The target was a DUF167 domain-containing protein from a Candidatus Helarchaeota archaeon, possibly a single domain of the full protein. The binder was a nanobody (VHH).

Target sequence: MTVIVKPRSKQVFITQVDPTTYEIAIKSKPEKGKANKEIIEELAKFFKTKKSQITILKGHKSRQKIIQIEDF

Starting nanobody: QVQLVESGGGLVRPGGSLRLSCAASGSTSSFLLMGWYRQAPGKQRELVARIRGDGRAGYADSVKGRFTISRDNAKNAVYLQMNSLKPEDTAVYYCNAVNGLVSGGDYWGQGTQVTVSS

This is the structural model for those sequences.
């Protein structure tokens, strides 16, 4: 899936903007490890899966990321 | 406001088929995740199948190859085609939907009984 990150949000939410693209609002700044950790944690919650099943494949330092969720 | 309504449950003989349907009302948003859970008497509720908005699906090992989940995003509906039914599939089946716009935004239907018996 393609994930577009909105950092510095007051609330965490996820919207689907097309069949393969999601937008995720997170509270963290767009800084490296903190944002990526929050994204993995929130994806695990919303998709009812484990953090270990979620991998950022591309875009670790980008607002646009390619993410895989294995437990599907 | 959001209400999930299941249908299609019933009594069927082993080896038979049923198709469950669940439609969401009261929401204008598409759901991030929809799925089916089941609970047999004396057991905990367990995942049967789930499907993302992009159509990718996951299944419990006990139903792989026999059950197929699908969804219609325009109708906010999810379906479960259950084939080769076994007595151990007997349970109340619950529809579930996750709203990504609301923290803790899980919705559950009231359940529909599926009974597989000779």
């Amino acid at each position: 899936m393609t994930v577009i990150v909105k950092p510095r949000s007051k609330q965490v939410f996820i919207t689907q903007v097309d069949p393969t693209t999601y937008e995720i609002a997170i509270k963290s700044k767009p800084e490296k490890g903190k944002a990526n950790k929050e994204i993995i944690e929130e994806l695990a919650k919303f998709f009812k899966t484990k953090k270990s099943q979620i991998t950022i494949l591309k875009g670790h330092k980008s607002r646009q990321k390619i993410i895989q969720i294995e437990d599907f | 406001q959001v209400q999930l309504v299941e249908s299609g449950g019933g009594l069927v003989r082993p080896g038979g088929s049923l198709r469950l349907s669940c439609a969401a009302s009261g929401s204008t948003s598409s759901f991030l995740l929809m799925g089916w859970y089941r609970q047999a008497p004396g057991k905990q509720r367990e995942l049967v199948a789930r499907i993302r908005g992009d159509g990718r699906a996951g299944y419990a090992d006990s139903v792989k190859g026999r059950f197929t989940i699908s969804r219609d995003n325009a109708k906010n509906a999810v379906y479960l085609q259950m084939n080769s039914l076994k007595p151990e599939d007997t349970a109340v089946y619950y529809c579930n939907a996750v709203n990504g716009l609301v923290s803790g935004g899980d919705y559950w239907g009231q359940g529909t009984q599926v009974t597989v018996s000779s």

Numbering is sequential along each chain and follows no antibody scheme. The site on the target included a strand spanning Phe13 to Gln16 with its flanking loops, a hydrophobic surface around Tyr22 and the helical Phe46 and Phe47, the adjoining Lys48, and the terminal residues Met1, Asp71 and Phe72. All structures and outcomes here were computed, and none was measured.

At the start, binder Leu32 and Leu33 in CDR1 covered the hydrophobic surface, while Arg50 and Arg52 in CDR2 reached the target's C-terminus. In CDR3, binder Gly100 paired with the strand, Val98 lay against target Phe46 and Lys48, and binder Asp106 formed a salt bridge with that lysine. Each step edited the parent, meaning the best binder so far, and was compared with it.

## Step 1: position 50

The CDR2 edit p.Arg50Tyr gave a large predicted loss. The arginine had formed a salt bridge with target Asp71, hydrogen-bonded to the backbone of target Lys48 and Asp71, and rested on Phe72. The variant could not be placed reliably, plausibly because a rigid, neutral ring cannot replace a flexible cation beside an acid.

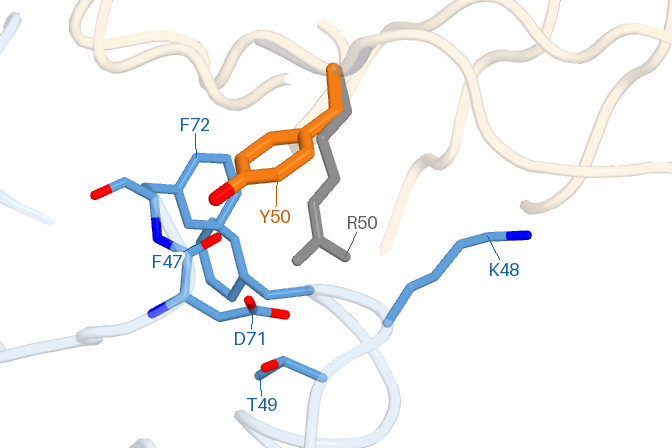
p.Arg50Tyr laid onto the parent's pose near target Lys48, Asp71 and Phe72, with the old side chain gray, the new one orange and target residues blue. Only one of the repeated predictions is pictured each time, with dashes for its possible hydrogen bonds; the discussion ignores those that don't recur across predictions.

## Step 2: position 100

With p.Gly100Arg in CDR3, predicted binding was much weaker. The glycine had shared a backbone hydrogen bond with target Ile14, and no dependable complex emerged with arginine. Such a close approach between main chains may leave little room for a long side chain.

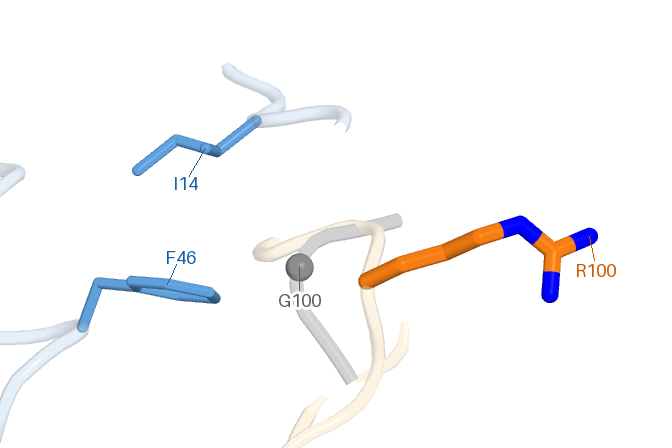
p.Gly100Arg beside target Ile14 and Phe46.

## Step 3: positions 100 and 101

Together, p.Gly100Ser and p.Leu101Thr were predicted to be damaging. Serine kept the backbone pairing with target Ile14 and added a hydrogen bond to that backbone. Threonine gave up leucine's packing against target Thr15 and only grazed Val12, Phe13 and Phe46. Binder Arg50 also lost its bond to the backbone of target Asp71. These losses may have outweighed the new bond, though neither edit was tested alone.

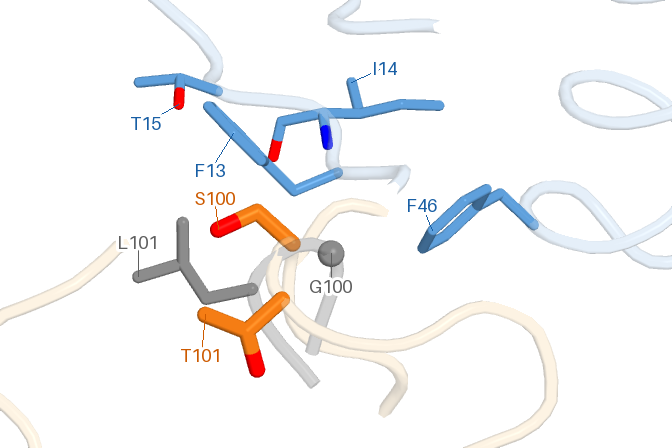
p.Gly100Ser and p.Leu101Thr with target Phe13, Ile14, Thr15 and Phe46.

## Step 4: positions 52 and 54

The modelled interface deteriorated sharply under p.Arg52Lys and p.Asp54Lys. Binder Arg52 had lain against target Met1, Phe47 and Phe72, whereas binder Asp54 had hardly reached the target. No convincing pose remained. Lysine keeps arginine's charge but lacks its flat guanidinium group, which suits aromatic neighbours; the charge reversal at 54 could also have contributed.

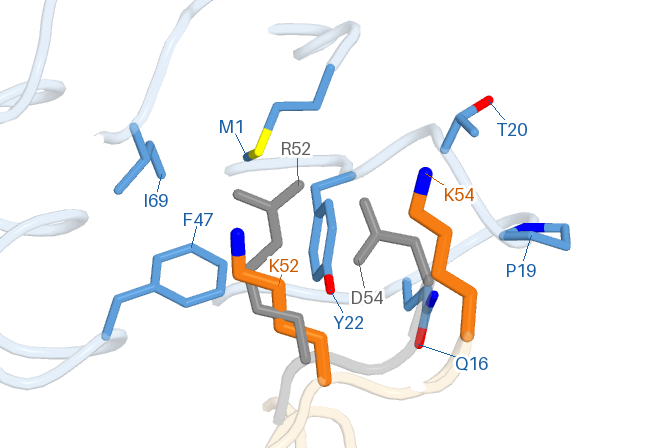
p.Arg52Lys and p.Asp54Lys near target Met1, Pro19, Tyr22 and Phe47.

## Step 5: position 54

The edit p.Asp54Ile produced a predicted loss. Isoleucine settled against target Pro19, which aspartate had only brushed. Binder Leu47 gained contact with target Phe72, and binder Arg52 bonded to the backbone of target Ile69. However, binder Leu33 and Arg52 both came off that phenylalanine, suggesting that the new contacts displaced more useful ones.

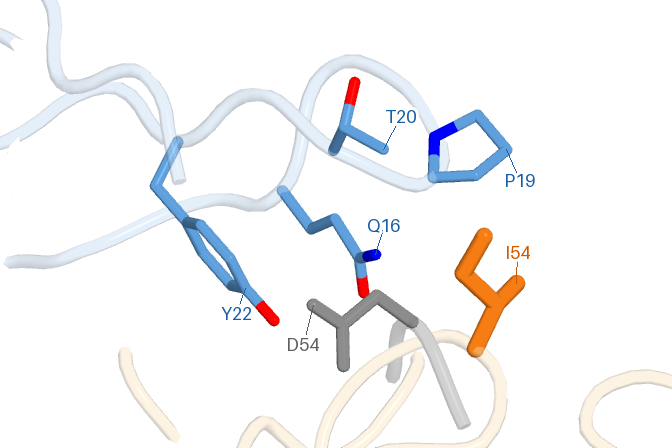
p.Asp54Ile among target Gln16, Pro19, Thr20 and Tyr22.

## Step 6: position 52

Predicted binding was weaker with p.Arg52Tyr. Arginine's contacts with target Met1, Phe47 and Phe72 gave way to an uncertain placement of the binder. An aromatic ring was apparently not enough for this aromatic patch, so arginine's reach or charge may matter.

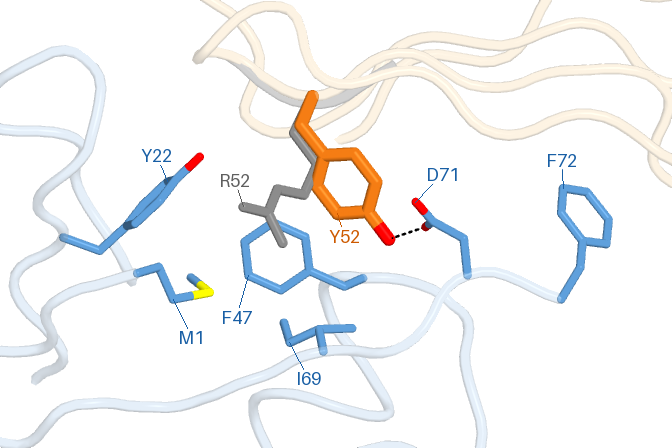
p.Arg52Tyr with target Met1, Phe47, Asp71 and Phe72.

## Step 7: positions 32 and 50

Combining p.Leu32Gly and p.Arg50Lys gave a large predicted gain. The leucine had contacted target Ile14, Tyr22, Phe46 and Phe47; glycine instead hydrogen-bonded through its backbone to Tyr22. Lysine retained the salt bridge with target Asp71 and the contact with Phe72, and its backbone partners changed from target Lys48 and Asp71 to Phe47 and Lys48. Binder Leu33 also reached target Phe46.

Smaller side chains may have let the loops seat more closely, although this step could not apportion the credit. Both edits were carried forward in the new parent.

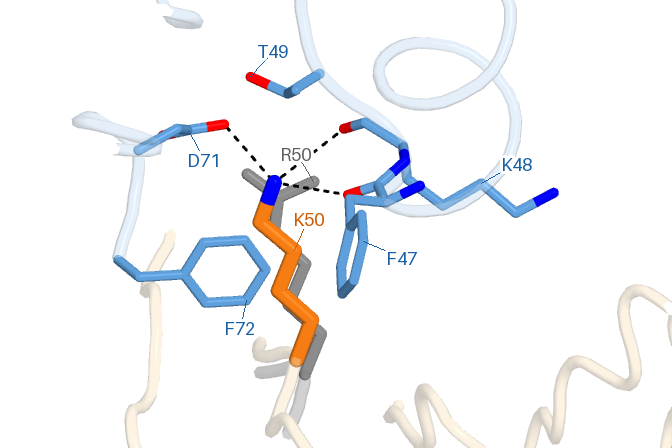
p.Arg50Lys beside target Phe47, Lys48, Asp71 and Phe72.

## Step 8: positions 57 and 100

The pair p.Ala57Arg and p.Gly100Leu was predicted to be highly damaging. Position 57 stayed at the margin of target Phe72, but leucine lost glycine's backbone bond with target Ile14. Binder Gly32, Leu33 and Arg52 let go of target Tyr22, Phe46 and Met1, respectively, while binder Arg56 gained contact with target Phe72. Bulk at 100 may have pushed the binder off the strand.

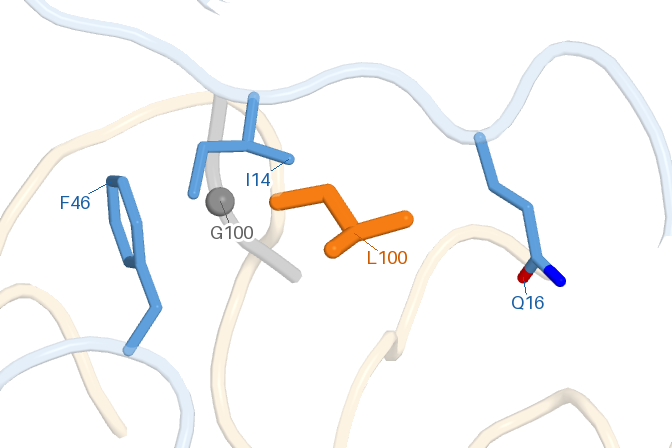
p.Gly100Leu near target Ile14, Gln16 and Phe46.

## Step 9: positions 56 and 96

A predicted loss followed p.Arg56Phe and p.Asn96Asp. Phenylalanine packed against target Phe72, which arginine had only skimmed, and position 96 remained peripheral to target Lys48. Binder Val102 gained a backbone bond with target Val12, but binder Lys50 lost its salt bridge with target Asp71. That charge pair may have been worth more than the additions.

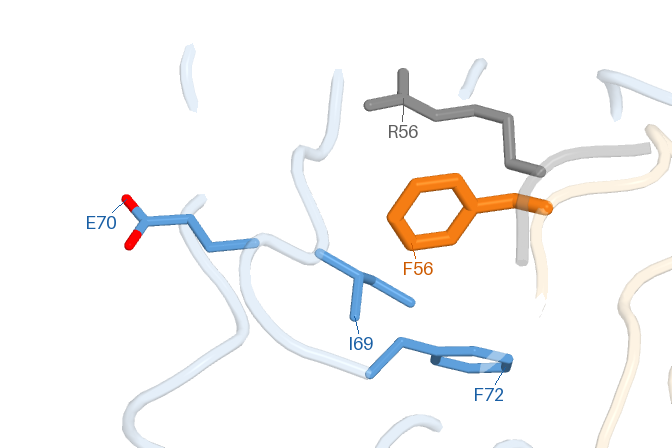
p.Arg56Phe with target Ile69, Glu70 and Phe72.

## Step 10: positions 56 and 99

With p.Arg56Val and p.Asn99Met, the modelled interface deteriorated. Valine made fuller contact with target Phe72, while methionine, like asparagine, scarcely met target Phe46. Binder Leu33 left target Phe46, and the salt bridge from binder Lys50 broke again. Its loss in both variants with a hydrophobic residue at 56 suggested a shared cause, though each carried another edit.

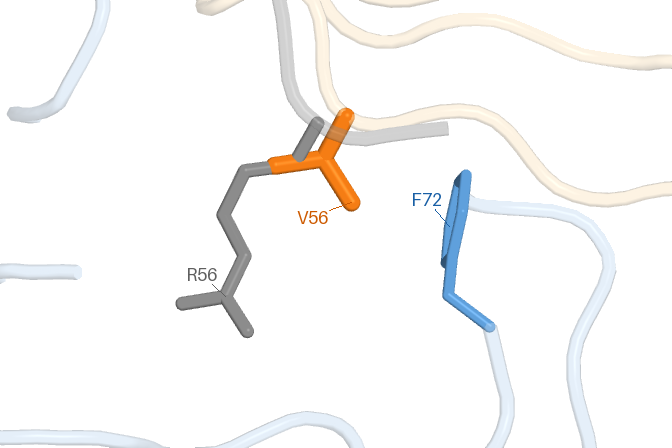
p.Arg56Val beside target Phe72.

## Step 11: position 32

The edit p.Gly32His made predicted binding far weaker. Histidine lay against target Phe46 and Phe47 and bonded to the Phe46 backbone, replacing glycine's bond to target Tyr22. Binder Val102 also reached target Phe46, but binder Leu33, Arg52 and Asp54 lost their packing with target Phe46, Met1 and Pro19, respectively. A ring here seemed to make its contacts at its neighbours' expense.

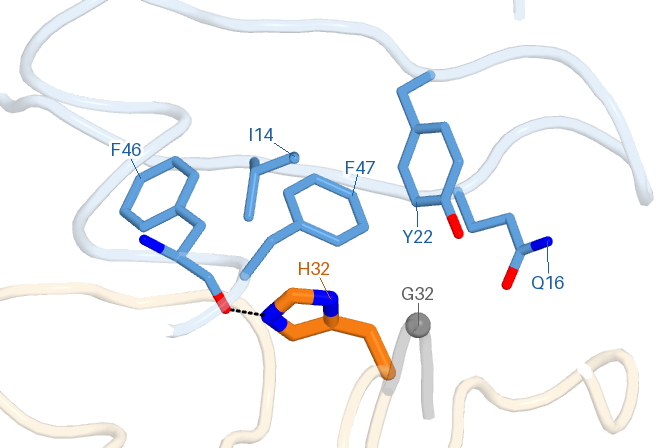
p.Gly32His among target Ile14, Tyr22, Phe46 and Phe47.

## Step 12: positions 31 and 106

Introducing p.Phe31Arg with p.Asp106Glu brought a large predicted loss. Locally little changed: position 31 still grazed target Gln16, and glutamate kept the salt bridge with target Lys48. Further off, binder Gly32, Leu33 and Arg52 lost the same contacts as in step 8. The contacts did not reveal which edit caused this, or how.

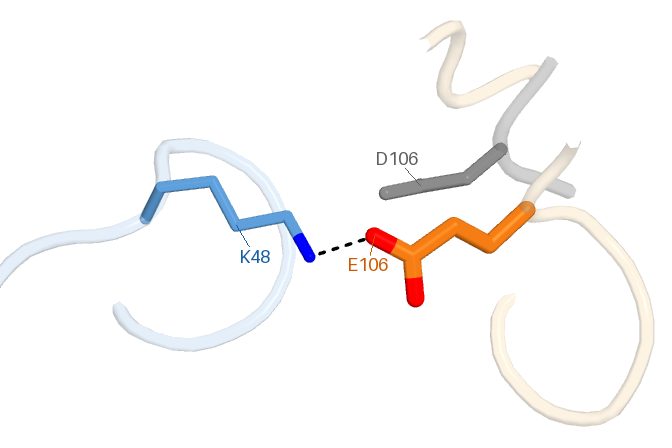
p.Asp106Glu with target Lys48.

## Step 13: position 54

On its own, p.Asp54Val was predicted to be damaging. In this parent, the aspartate rested on target Pro19 and shared a backbone hydrogen bond with it. Valine kept the packing, but its backbone bonded to target Gln16 instead, and binder Gly32, Leu33 and Arg52 again lost target Tyr22, Phe46 and Met1. As with isoleucine, a branched hydrophobic residue here appeared to disturb contacts elsewhere.

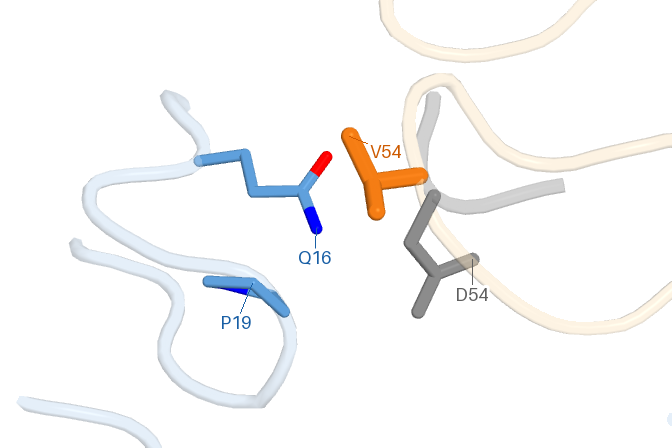
p.Asp54Val near target Gln16 and Pro19, with the parent laid onto the new pose.

## Step 14: positions 52 and 100

Predicted binding was much weaker after p.Arg52Gln and p.Gly100Ala. No reliable arrangement replaced arginine's packing against target Met1, Phe47 and Phe72 or glycine's pairing with target Ile14. Either the shorter, neutral glutamine or the added methyl group beside the strand could have been responsible.

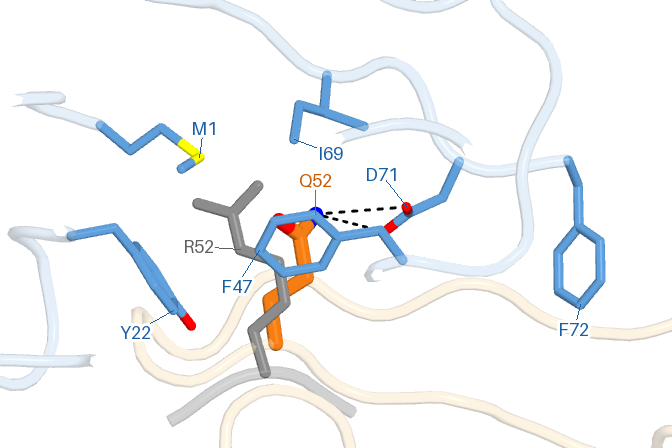
p.Arg52Gln near target Met1, Tyr22, Phe47 and Phe72.

## Step 15: positions 33 and 106

The modelled interface deteriorated severely with p.Leu33Met and p.Asp106Arg. The leucine had nestled among target Phe46, Phe47, Lys48 and Phe72, and the aspartate had paired with Lys48. The variant's position was unresolved. Arginine would be expected to repel that lysine, and flexible methionine may have fitted less snugly, but the effects were not separated.

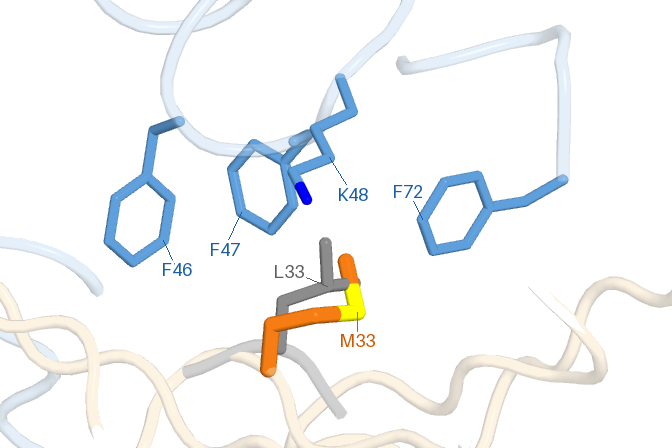
p.Leu33Met among target Phe46, Phe47, Lys48 and Phe72.

## Step 16: positions 52 and 57

The edits p.Arg52Leu and p.Ala57Thr led to a large predicted loss. The complex could not be modelled with confidence, as with every other replacement of binder Arg52. Since the alanine had only brushed target Phe72, losing arginine's span across target Met1, Phe47 and Phe72 seemed the likelier cause.

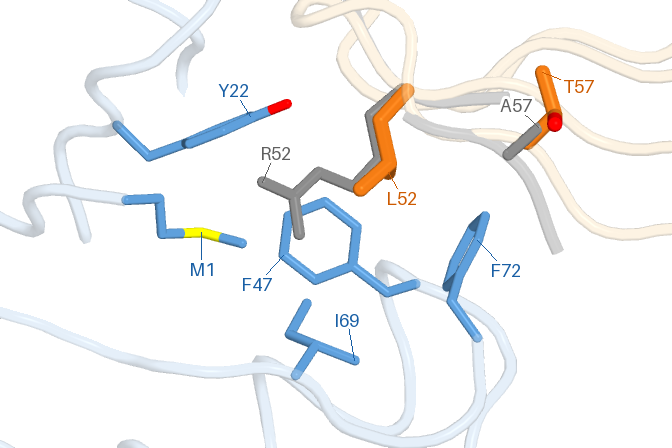
p.Arg52Leu and p.Ala57Thr with target Met1, Phe47, Ile69 and Phe72.

## Step 17: positions 30 and 53

Together, p.Ser30Gly and p.Gly53Ser were predicted to be tolerated, with essentially no change. Position 30 stayed at the fringe of target Gln16. Unlike the glycine it replaced, binder Ser53 packed against target Pro19 and hydrogen-bonded to its backbone and to target Tyr22. Binder Leu33 and Arg52 lost target Phe46 and Met1, perhaps cancelling the benefit. Neither edit was kept.

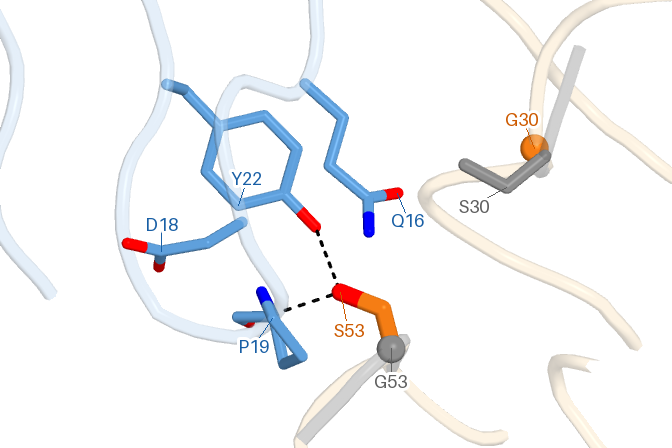
p.Gly53Ser and p.Ser30Gly near target Gln16, Asp18, Pro19 and Tyr22.

## Step 18: position 50

The reversion p.Lys50Arg was predicted to be strongly damaging. Lysine's salt bridge with target Asp71 and bonds to the backbone of target Phe47 and Lys48 gave way to an undetermined pose. Lysine therefore mattered alongside binder Gly32. Arginine had fitted when binder position 32 was leucine, so the two positions may be coupled.

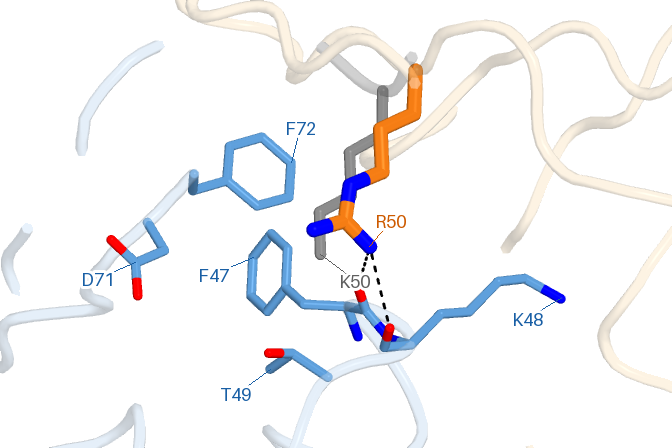
p.Lys50Arg beside target Phe47, Lys48, Asp71 and Phe72.

## Step 19: position 31

With p.Phe31Leu in CDR1, the modelled interface improved. Phenylalanine had hardly met target Gln16, whereas leucine's backbone hydrogen-bonded to it. Binder Arg56 gained packing with target Phe72, binder Leu101 reached target Gln11, and binder Val102 paired its backbone with target Val12. Binder Gly32 and Arg52 lost target Tyr22 and Met1, so those contacts were apparently dispensable. The smaller side chain probably helped indirectly, by letting the loops resettle. The edit was kept.

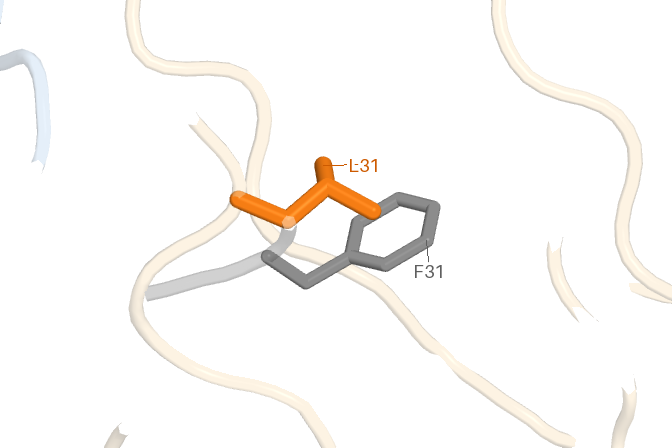
p.Phe31Leu, with no target residue near enough to be drawn.

## The resulting design

The best design carried p.Phe31Leu, p.Leu32Gly and p.Arg50Lys. Its predicted binding was far stronger than that of the starting nanobody, and its interface was modelled with confidence.

Final sequence: QVQLVESGGGLVRPGGSLRLSCAASGSTSSLGLMGWYRQAPGKQRELVAKIRGDGRAGYADSVKGRFTISRDNAKNAVYLQMNSLKPEDTAVYYCNAVNGLVSGGDYWGQGTQVTVSS

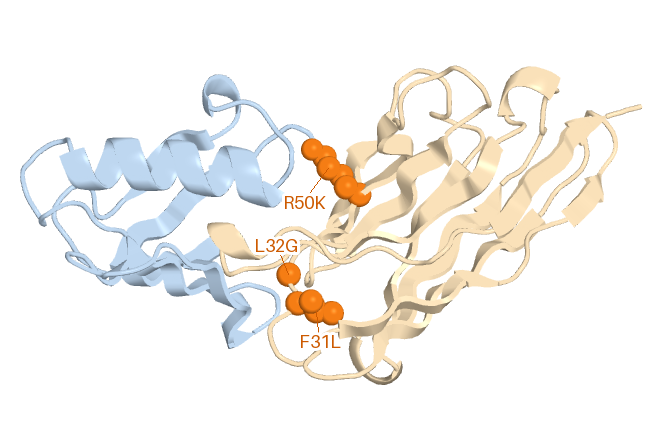
The whole final complex, with the target pale blue, the binder pale orange and side chains that differ from the start as orange spheres.

## What this target wants

The predictions favor a hydrophobic centre, with binder Leu33 against target Phe46, Phe47, Lys48 and Phe72, and binder Val98 also on target Phe46. Beside it they favor leucine at binder position 31 and glycine at 32, the latter together with Lys50. That lysine pairs with target Asp71, binder Arg52 lies across target Phe47 and Phe72, and an aspartate at binder position 106 meets target Lys48. Along the strand and its adjoining loop they favor backbone pairing, from binder Gly100 to target Ile14 and from binder Val102 to target Val12.

They disfavor replacing binder Arg52, bulk at 100, histidine at 32, tyrosine at 50 (or arginine there alongside Gly32), and branched hydrophobic residues at 54. Paired edits also cast doubt on hydrophobic residues at 56 and a positive charge at 106. Added contacts brought no predicted gain when the salt bridge to target Asp71 or the packing of binder Leu33 was lost in exchange.